# Designing a nanobody against the copper chaperone PCu(A)C

Target, the copper chaperone PCu(A)C from an unclassified *Streptomyces*: MKKTSTDIKAKAKTAWIRWIPHKGVPHAGYITLENSSDKQYEITKVTSSDYRNIEFYEEIVDSESRSVVRRDKAIVTAKRGLAFEPGGFYLMFKEPTRSLTPGNSARVVFFLDDGTVFKIRMPIATSRENL

Starting nanobody (both chains are numbered sequentially): QVQLQESGGGLVQPGGSLRLSCAASGRTFSRYAMSWFRQAPGKEREFVATASPDGAVTFYADSVQGRFTVSRDNAKNTVYLQMNSLKPEDTAVYYCAIIDEPLGGDYIDYWGQGTQVTVSS

The two are predicted to dock like this:
């Protein structure tokens, strides 16, 4: 059993997975993580018993274009944190292992480079306002 | 206002190839992910593939992985689906779509009218 992180917390009401009414389309996930420590952390993996694959992406937007880059790691800055939000980093939840619809939640585990984990239940919704 | 027009459908033998195109009119589509779906008679519409706004990241349904390739030309506002090693079970009407959640906005979807692909000997 991996130890729970004492430094990483989710900012209230920021965690959710956007449900898409089309079977097979990956679901974007958002969360703001806070880091209370003087130590920088790397999130190296995210898993869920409710999705077979979860990946990190960074969205880069300028006045005329939008680029998406897959990332292997996400940096949680010392004394600050990391926001997964539209126009920045986000999670992509792929291949649900069961039927998941608005009002359900997924159990999500973030793995840190120090060997600890952060666990959270992320609600599934059609929009932020419906959390 | 956005209009999506598919083309390139037709009749092809098993093992053959076909390239679908979807032209978008109105505005620059480099800000939107572009997707392909298909619907066979008597079945639900199913996801086939998607390309990120710049085309650098792609996703595929398991049933087409390794056989189909999605790509896009943002200068022409066009997305493509290259279909290789076609099988009878690939027979369907193929739709292109914008299925996206733009920055700070609500989920949107726009659909083309579809193009028929028939794989038969």
């Amino acid at each position: 059993m991996k130890k729970t992180s004492t430094d990483i917390k989710a900012k209230a009401k920021t965690a959710w997975i956007r449900w898409i009414p089309h079977k097979g389309v990956p679901h974007a996930g958002y969360i703001t993580l806070e880091n209370s420590s003087d130590k920088q952390y790397e999130i190296t993996k995210v898993t869920s018993s409710d999705y077979r694959n979860i990946e990190f992406y960074e969205e880069i937007v300028d006045s005329e274009s939008r680029s998406v880059v897959r990332r292997d790691k996400a940096i949680v800055t010392a004394k600050r944190g990391l926001a997964f939000e539209p126009g920045g980093f986000y999670l992509m939840f792929k291949e649900p292992t069961r039927s998941l619809t608005p009002g359900n939640s997924a159990r999500v585990v973030f793995f840190l480079d120090d060997g600890t984990v952060f666990k959270i239940r992320m609600p599934i919704a059609t929009s932020r306002e419906n959390l | 206002q956005v209009q999506l027009q598919e083309s390139g459908g037709g009749l092809v033998q098993p093992g053959g190839s076909l390239r679908l195109s979807c032209a978008a009119s109105g505005r620059t589509f480099s800000r939107y992910a572009m997707s392909w779906f298909r619907q066979a008679p008597g079945k639900e519409r199913e996801f086939v593939a998607t390309a990120s706004p710049d085309g650098a990241v792609t996703f595929y349904a398991d049933s087409v992985q390794g056989r189909f390739t999605v790509s896009r030309d943002n200068a022409k506002n066009t997305v493509y689906l290259q279909m290789n090693s076609l099988k009878p079970e690939d027979t369907a009407v193929y739709y292109c779509a914008i299925i996206d959640e733009p920055l700070g906005g609500d989920y949107i979807d726009y659909w083309g009218q579809g193009t028929q692909v028939t794989v038969s000997s």

The structures and binding effects described here are computed predictions, and experiments might show something different.

## Round 1: Tyr32→Arg/Asp109→Asn

In this binder, Tyr32→Arg/Asp109→Asn is predicted to reduce binding sharply. In the starting design, Tyr32 of CDR1 only grazes target Arg66, while Asp109 of CDR3 hydrogen-bonds to target His22. The variant has no reliable bound structure, so its contacts cannot be read. An arginine beside Arg66 could be repelled, but the two mutations are not tested separately. The starting design remains the incumbent.

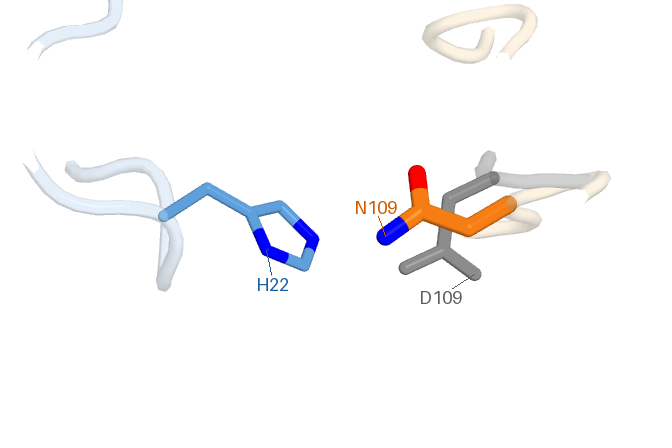
Asp109→Asn near target His22, with the variant laid onto the earlier pose; in the close-ups, old side chains are gray, new ones orange and target residues blue. Throughout, dashed lines are the polar contacts of just the one model drawn; the description keeps to bonds found in a majority of the models.

## Round 2: Arg31→Ser/Tyr107→Asp

Compared with the incumbent, the binder carrying Arg31→Ser/Tyr107→Asp shows a large loss of predicted affinity. Arg31 of CDR1 hydrogen-bonds to the backbone of target Ser63 and, through its own backbone, to Arg66. Tyr107 of CDR3 rests against Ile20 and Pro21 in a target loop and hydrogen-bonds to His22. Both replacements are shorter, and the variant cannot be placed with confidence. Weakening two separate footholds at once may be responsible. The pair is discarded.

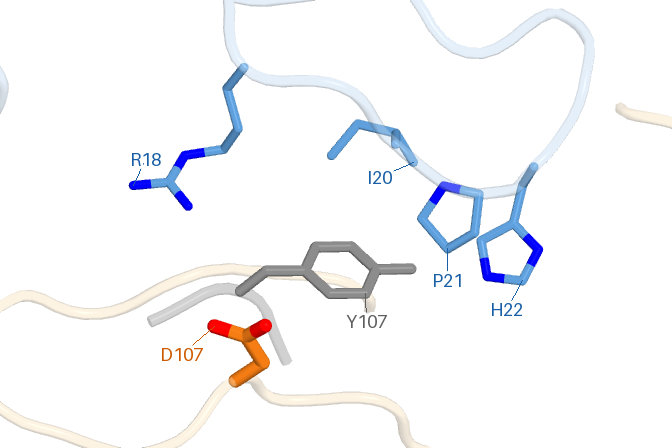
Tyr107→Asp near target Arg18, Ile20, Pro21 and His22, with the variant laid onto the earlier pose.

## Round 3: Ser30→Ala/Arg31→His

Predicted affinity following Ser30→Ala/Arg31→His stays near that of the incumbent. Binder position 30 only brushes target Arg66, whether it holds serine or alanine. His31 gives up the hydrogen bond to target Ser63 and leans on Ser65 instead, while its backbone still bonds to Arg66. A backbone bond needs no particular side chain, which may explain why this CDR1 change is tolerated. The incumbent stays.

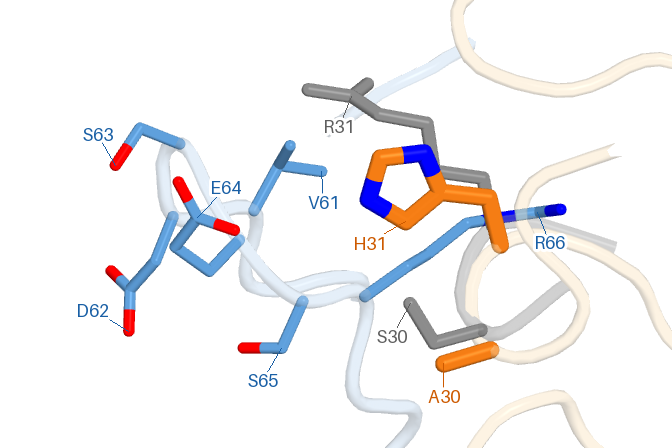
Ser30→Ala/Arg31→His beside the target segment from Val61 to Arg66.

## Round 4: Tyr32→Pro/Tyr107→Gln

Tyr32→Pro/Tyr107→Gln greatly reduces modelled binding. Glutamine removes the binder ring that lies against target Ile20 and Pro21, and proline restricts the CDR1 backbone. No trustworthy pose emerges to show which matters. Both variants that replace Tyr32 fare badly despite its marginal contact with the target, so it may support the binder's own loops, although each carries a second mutation. Neither change is kept.

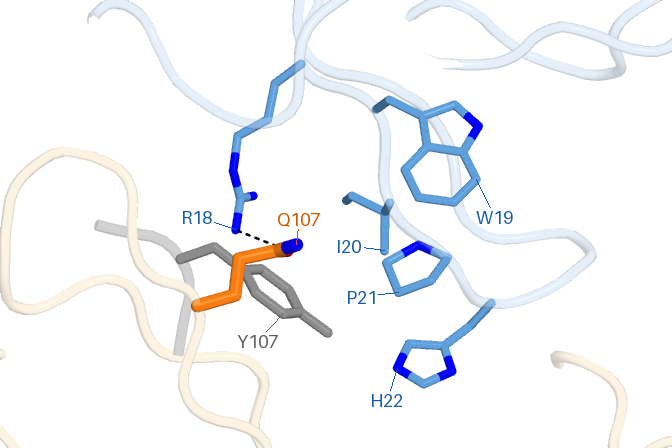
Tyr107→Gln beside target Arg18, Trp19, Ile20, Pro21 and His22.

## Round 5: Val57→Trp

Relative to the incumbent, the binder carrying Val57→Trp shows a severe loss of computed affinity. Val57 of CDR2 sits against Tyr57 and Val68, both on target strands. With tryptophan, the binding mode becomes uncertain. Because this is a single mutation, the effect belongs to position 57: the likely reading is that a site suited to a small branched side chain has no room for an indole. Valine stays.

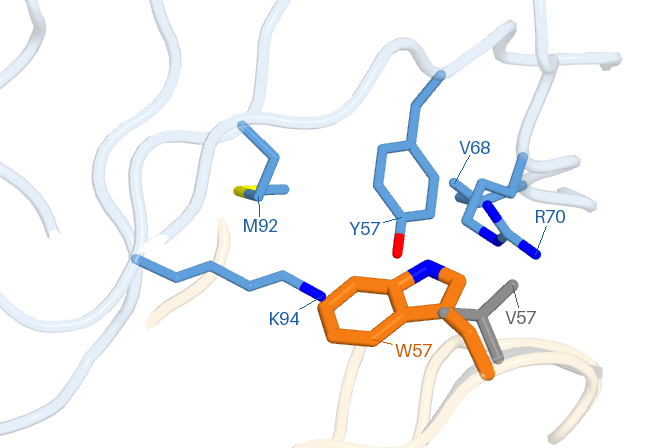
Val57→Trp among target Tyr57, Val68, Arg70, Met92 and Lys94.

## Round 6: Pro53→Leu/Ala56→Gly

Predicted affinity following Pro53→Leu/Ala56→Gly falls far below that of the incumbent. In CDR2, Pro53 lies against target Arg66 and Val68, and Ala56 just reaches Val68. The variant yields no dependable complex. Removing a proline and introducing a glycine both free the backbone, so the loop may lose the shape that fits these target residues. The incumbent is unchanged.

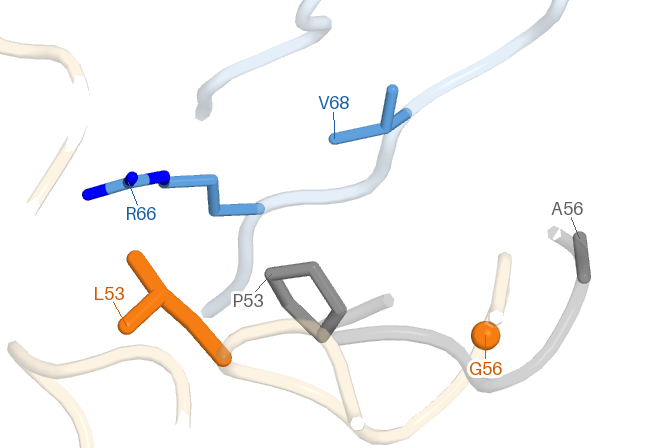
Pro53→Leu/Ala56→Gly beside target Arg66 and Val68.

## Round 7: Glu101→Trp/Gly104→Ser

In this binder, Glu101→Trp/Gly104→Ser is predicted to boost binding. Glu101 of CDR3 forms a salt bridge with target Arg18 and a hydrogen bond to Tyr30. Trp101 abandons both, instead covering target Ile20, Val25 and Pro26 and hydrogen-bonding to the Pro26 backbone. Binder position 104 stays at the fringe of the interface.

Other binder residues adjust: Pro102 meets target Tyr90, framework Glu44 and Phe47 reach Lys23 and Pro26 respectively, and Leu103 leaves Val61. Burying a nonpolar patch plausibly repays the lost polar bonds, though the serine's share is unknown. This variant becomes the incumbent.

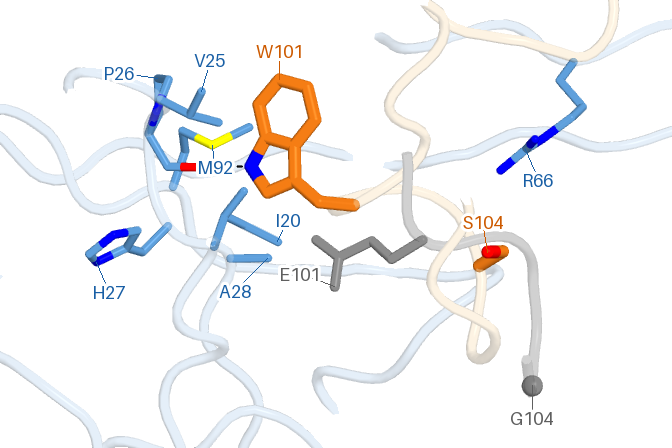
Glu101→Trp/Gly104→Ser with target Ile20, Val25, Pro26, Ala28, Arg66 and Met92.

## Round 8: Phe59→Met

Against the incumbent, the binder carrying Phe59→Met shows a gain in predicted affinity. Phe59 of CDR2 contacts target Tyr57, Met92 and Lys94. Methionine keeps these partners and adds Pro26. Framework Asp62 also settles against target Glu95 with a backbone hydrogen bond, while binder Leu103 loses contact with Tyr90. A flexible nonpolar chain probably follows this uneven surface better than a rigid ring. Met59 is carried forward.

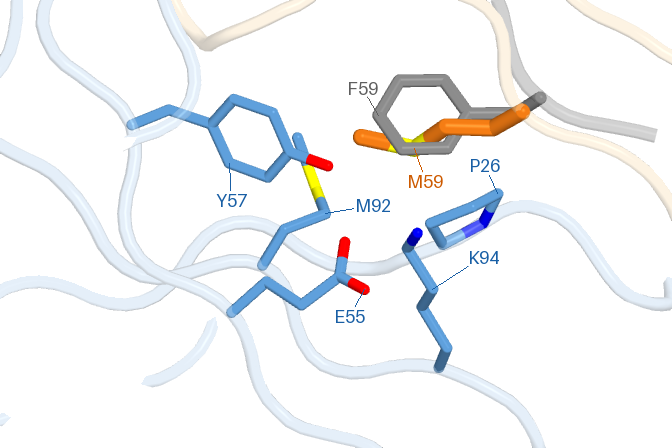
Phe59→Met among target Pro26, Glu55, Tyr57, Met92 and Lys94.

## Round 9: Asp100→Arg/Asp109→Asn

With the incumbent as reference, computed affinity following Asp100→Arg/Asp109→Asn is essentially maintained. Asp100 of CDR3 is only loosely in touch with target Arg18, and Arg100 puts a positive charge near target Arg66. Asn109 loses the hydrogen bond to target His22. Both changes look unfavorable, so the contacts do not explain the outcome. Tolerance of Asn109 here points toward Tyr32→Arg as the problem in round 1, although the background has changed. The incumbent is retained.

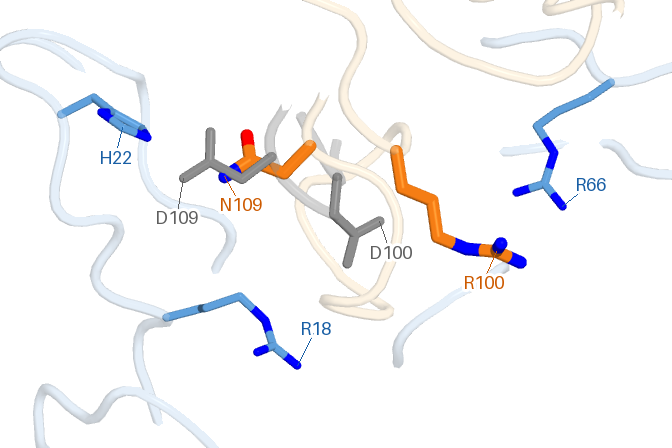
Asp100→Arg/Asp109→Asn with target Arg18, His22 and Arg66.

## Round 10: Asp54→Asn

Asp54→Asn reduces the binder's predicted binding. Both side chains at this CDR2 position rest on target Ser67, and binder Trp101 even gains a contact with Val68, so the contacts offer no clear reason. Asparagine is nearly the same size as aspartate but neutral, which suggests that negative charge is useful near target Arg66. Asp54 stays.

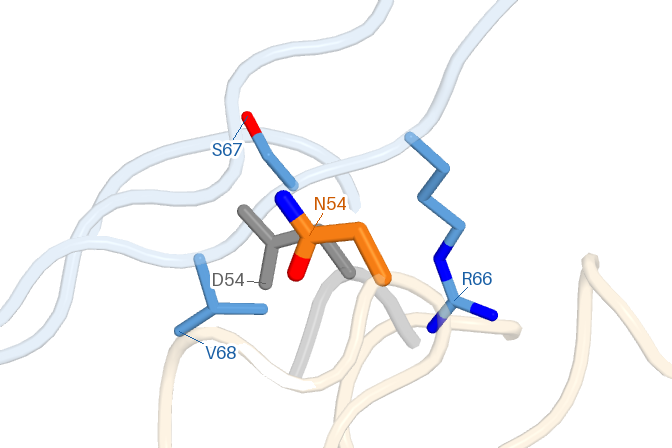
Asp54→Asn beside target Arg66, Ser67 and Val68.

## Round 11: Ser52→Ala/Tyr107→Asp

Compared with the incumbent, the binder carrying Ser52→Ala/Tyr107→Asp gains predicted affinity. Ala52 of CDR2 keeps the serine's contact with target Val68, and a methyl group is a natural partner for valine. Tyr107, which by now offers only its hydrogen bond to target His22, gives way to an aspartate with no persistent contact. Binder Asp100 gains a backbone hydrogen bond to target Arg18.

Neither mutation can be credited alone. Tyr107→Asp also appears in the heavy loss of round 2, so its effect probably depends on the accompanying mutation or on the remodelled CDR3. Both changes enter the incumbent.

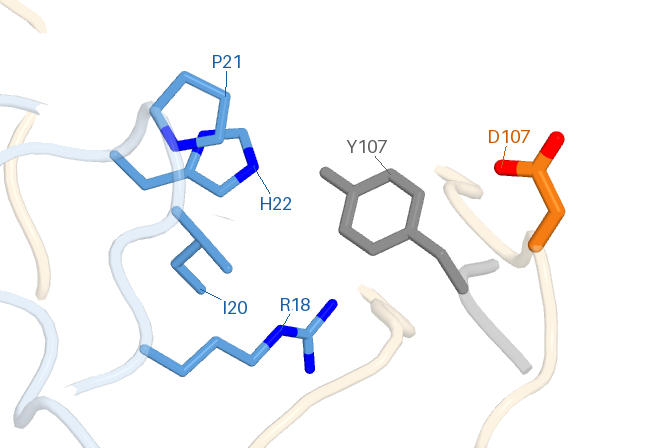
Tyr107→Asp beside target Arg18, Ile20, Pro21 and His22.

## Round 12: Asp54→Tyr

Modelled affinity following Asp54→Tyr drops steeply from that of the incumbent. Tyrosine leaves target Ser67 for Arg66, and its CDR2 neighbors lose their hold: Ala52 separates from target Val68, and Pro53 from Arg66. Like asparagine, tyrosine removes the charge, and its bulk appears to displace the loop as well, which would account for the larger penalty. Aspartate is kept.

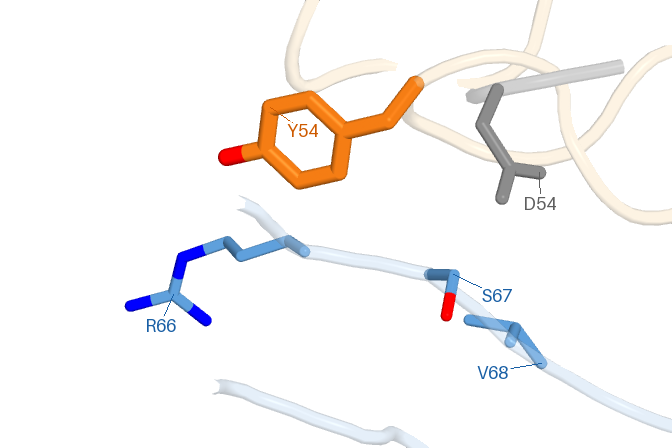
Asp54→Tyr beside target Arg66, Ser67 and Val68.

## Round 13: Ile99→Ala/Leu103→Phe

In this binder, Ile99→Ala/Leu103→Phe is expected to strengthen binding. Shortening Ile99 removes its contact with target His22. Leu103 lies against target Trp16, Arg18 and Tyr30, whereas Phe103 occupies the patch formed by Ile20, Val25 and Pro26.

CDR3 rearranges accordingly. Trp101 leaves target Ile20 to lie against Arg66 and Val68, with a backbone hydrogen bond to Arg66, and Asp100 loses its salt bridge and backbone bond to target Arg18. The gain may come from two aromatic rings each finding a surface to cover, though the roles of the two mutations are not separated. This variant becomes the incumbent.

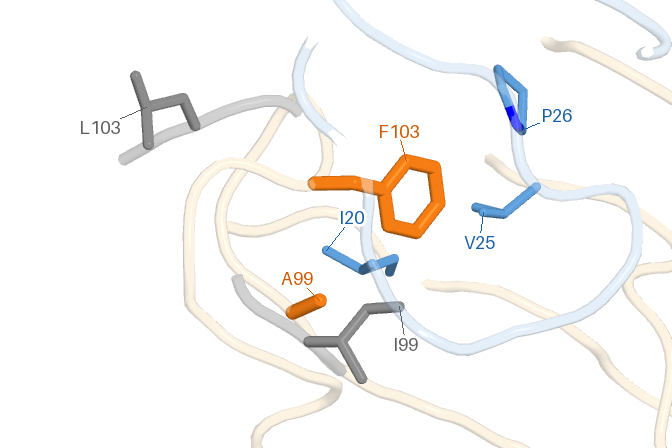
Ile99→Ala/Leu103→Phe with target Ile20, Val25 and Pro26, the old binder laid onto the new pose.

## Round 14: Arg31→Tyr/Ser104→Gly

Relative to the incumbent, the binder carrying Arg31→Tyr/Ser104→Gly shows a loss of predicted affinity. Tyr31 preserves the arginine's contact and backbone bond with target Arg66, and adds packing against Glu64 and Ser65 and hydrogen bonding to the target backbone from Asp62 to Ser65. Binder Phe37 reaches target Val25, and Asp100 pairs with Arg66.

However, Ser104 makes a backbone hydrogen bond to target Arg18, whereas Gly104 only skims Arg18 and Ile20. A looser CDR3 might outweigh the additions, but either mutation could be responsible. A richer set of contacts does not guarantee a better design, and the incumbent stands.

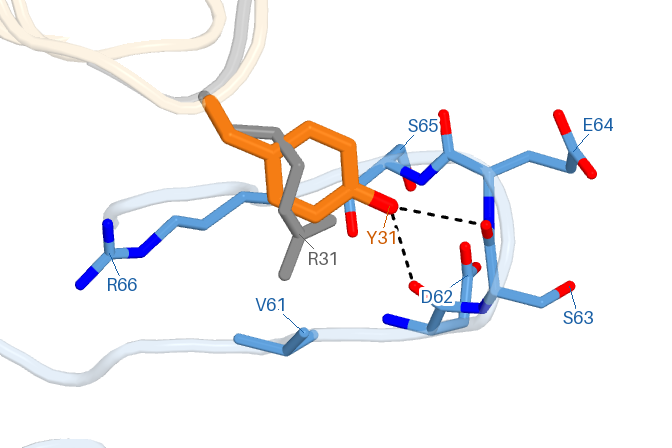
Arg31→Tyr beside the target segment from Val61 to Arg66.

## Round 15: Trp101→Leu/Asp107→Tyr

Predicted affinity following Trp101→Leu/Asp107→Tyr decreases greatly from that of the incumbent. Trp101 lies against target Arg66 and Val68 and hydrogen-bonds to Arg66 and Tyr90, while Leu101 makes no lasting contact. Asp107, which in the incumbent now touches target Pro21 and hydrogen-bonds to His22, becomes a tyrosine that scarcely reaches His22.

Binder Pro102 also loses target Ala28, and Ser104 its bond to Arg18. New contacts from binder Arg31, Phe37 and Asp100 do not compensate. Leucine has neither the broad face nor the hydrogen-bond donor of an indole, a plausible cause, although position 107 may contribute too. Both mutations are rejected.

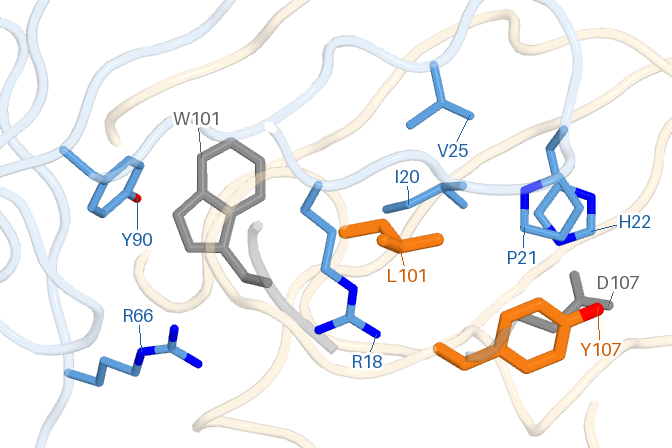
Trp101→Leu/Asp107→Tyr with target Arg18, Ile20, Pro21, His22, Val25, Arg66 and Tyr90.

## The final design

The best design is the incumbent from round 13, carrying Ser52→Ala/Phe59→Met/Ile99→Ala/Glu101→Trp/Leu103→Phe/Gly104→Ser/Tyr107→Asp. It is predicted to bind far better than the starting nanobody, and its interface is modelled with confidence.

Final sequence: QVQLQESGGGLVQPGGSLRLSCAASGRTFSRYAMSWFRQAPGKEREFVATAAPDGAVTMYADSVQGRFTVSRDNAKNTVYLQMNSLKPEDTAVYYCAIADWPFSGDDIDYWGQGTQVTVSS

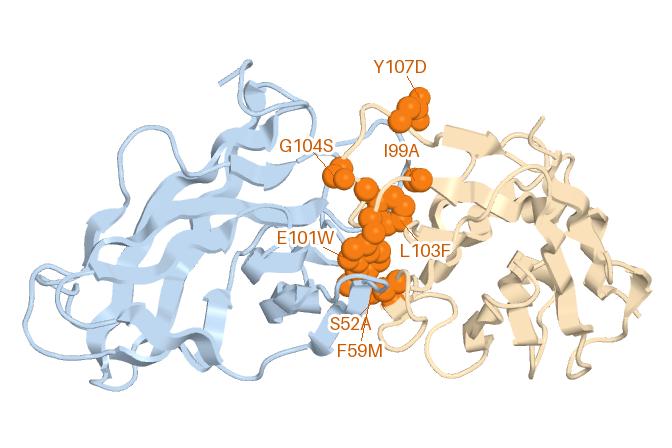
The final complex, with the target in pale blue, the binder in pale orange and the side chains that differ from the start as orange spheres.

## What this target wants from a binder

The predictions favor a CDR3 that covers nonpolar surface with aromatic side chains: Phe103 on target Ile20, Val25 and Pro26, and Trp101 on Arg66 and Val68 with a hydrogen bond to Tyr90. Between them, Pro102 fits against target Ala28, Tyr90 and Met92. Binder Ser104 and Asp107 supply hydrogen bonds to target Arg18 and His22. These CDR3 gains come from paired mutations, so the evidence supports the arrangement more firmly than any one residue.

In CDR2, the predictions favor compact side chains at Ala52, Pro53 and Val57 along target Arg66 to Val69, a small acidic Asp54 at Ser67, and a flexible nonpolar Met59 among Pro26, Tyr57, Met92 and Lys94. The backbone of binder Arg31 holds target Arg66. The framework also takes part, with Phe37 and Trp111 against target His22, Phe47 along Lys23 to Pro26, and Asp62 in a salt bridge with Arg52.

The clearest changes to avoid are bulky rings at binder positions 54 and 57 and loss of the charge at 54. Paired mutations also warn, less directly, against replacing Tyr32, loosening CDR2 at Pro53 and Ala56, returning Ser104 to glycine, or shrinking Trp101.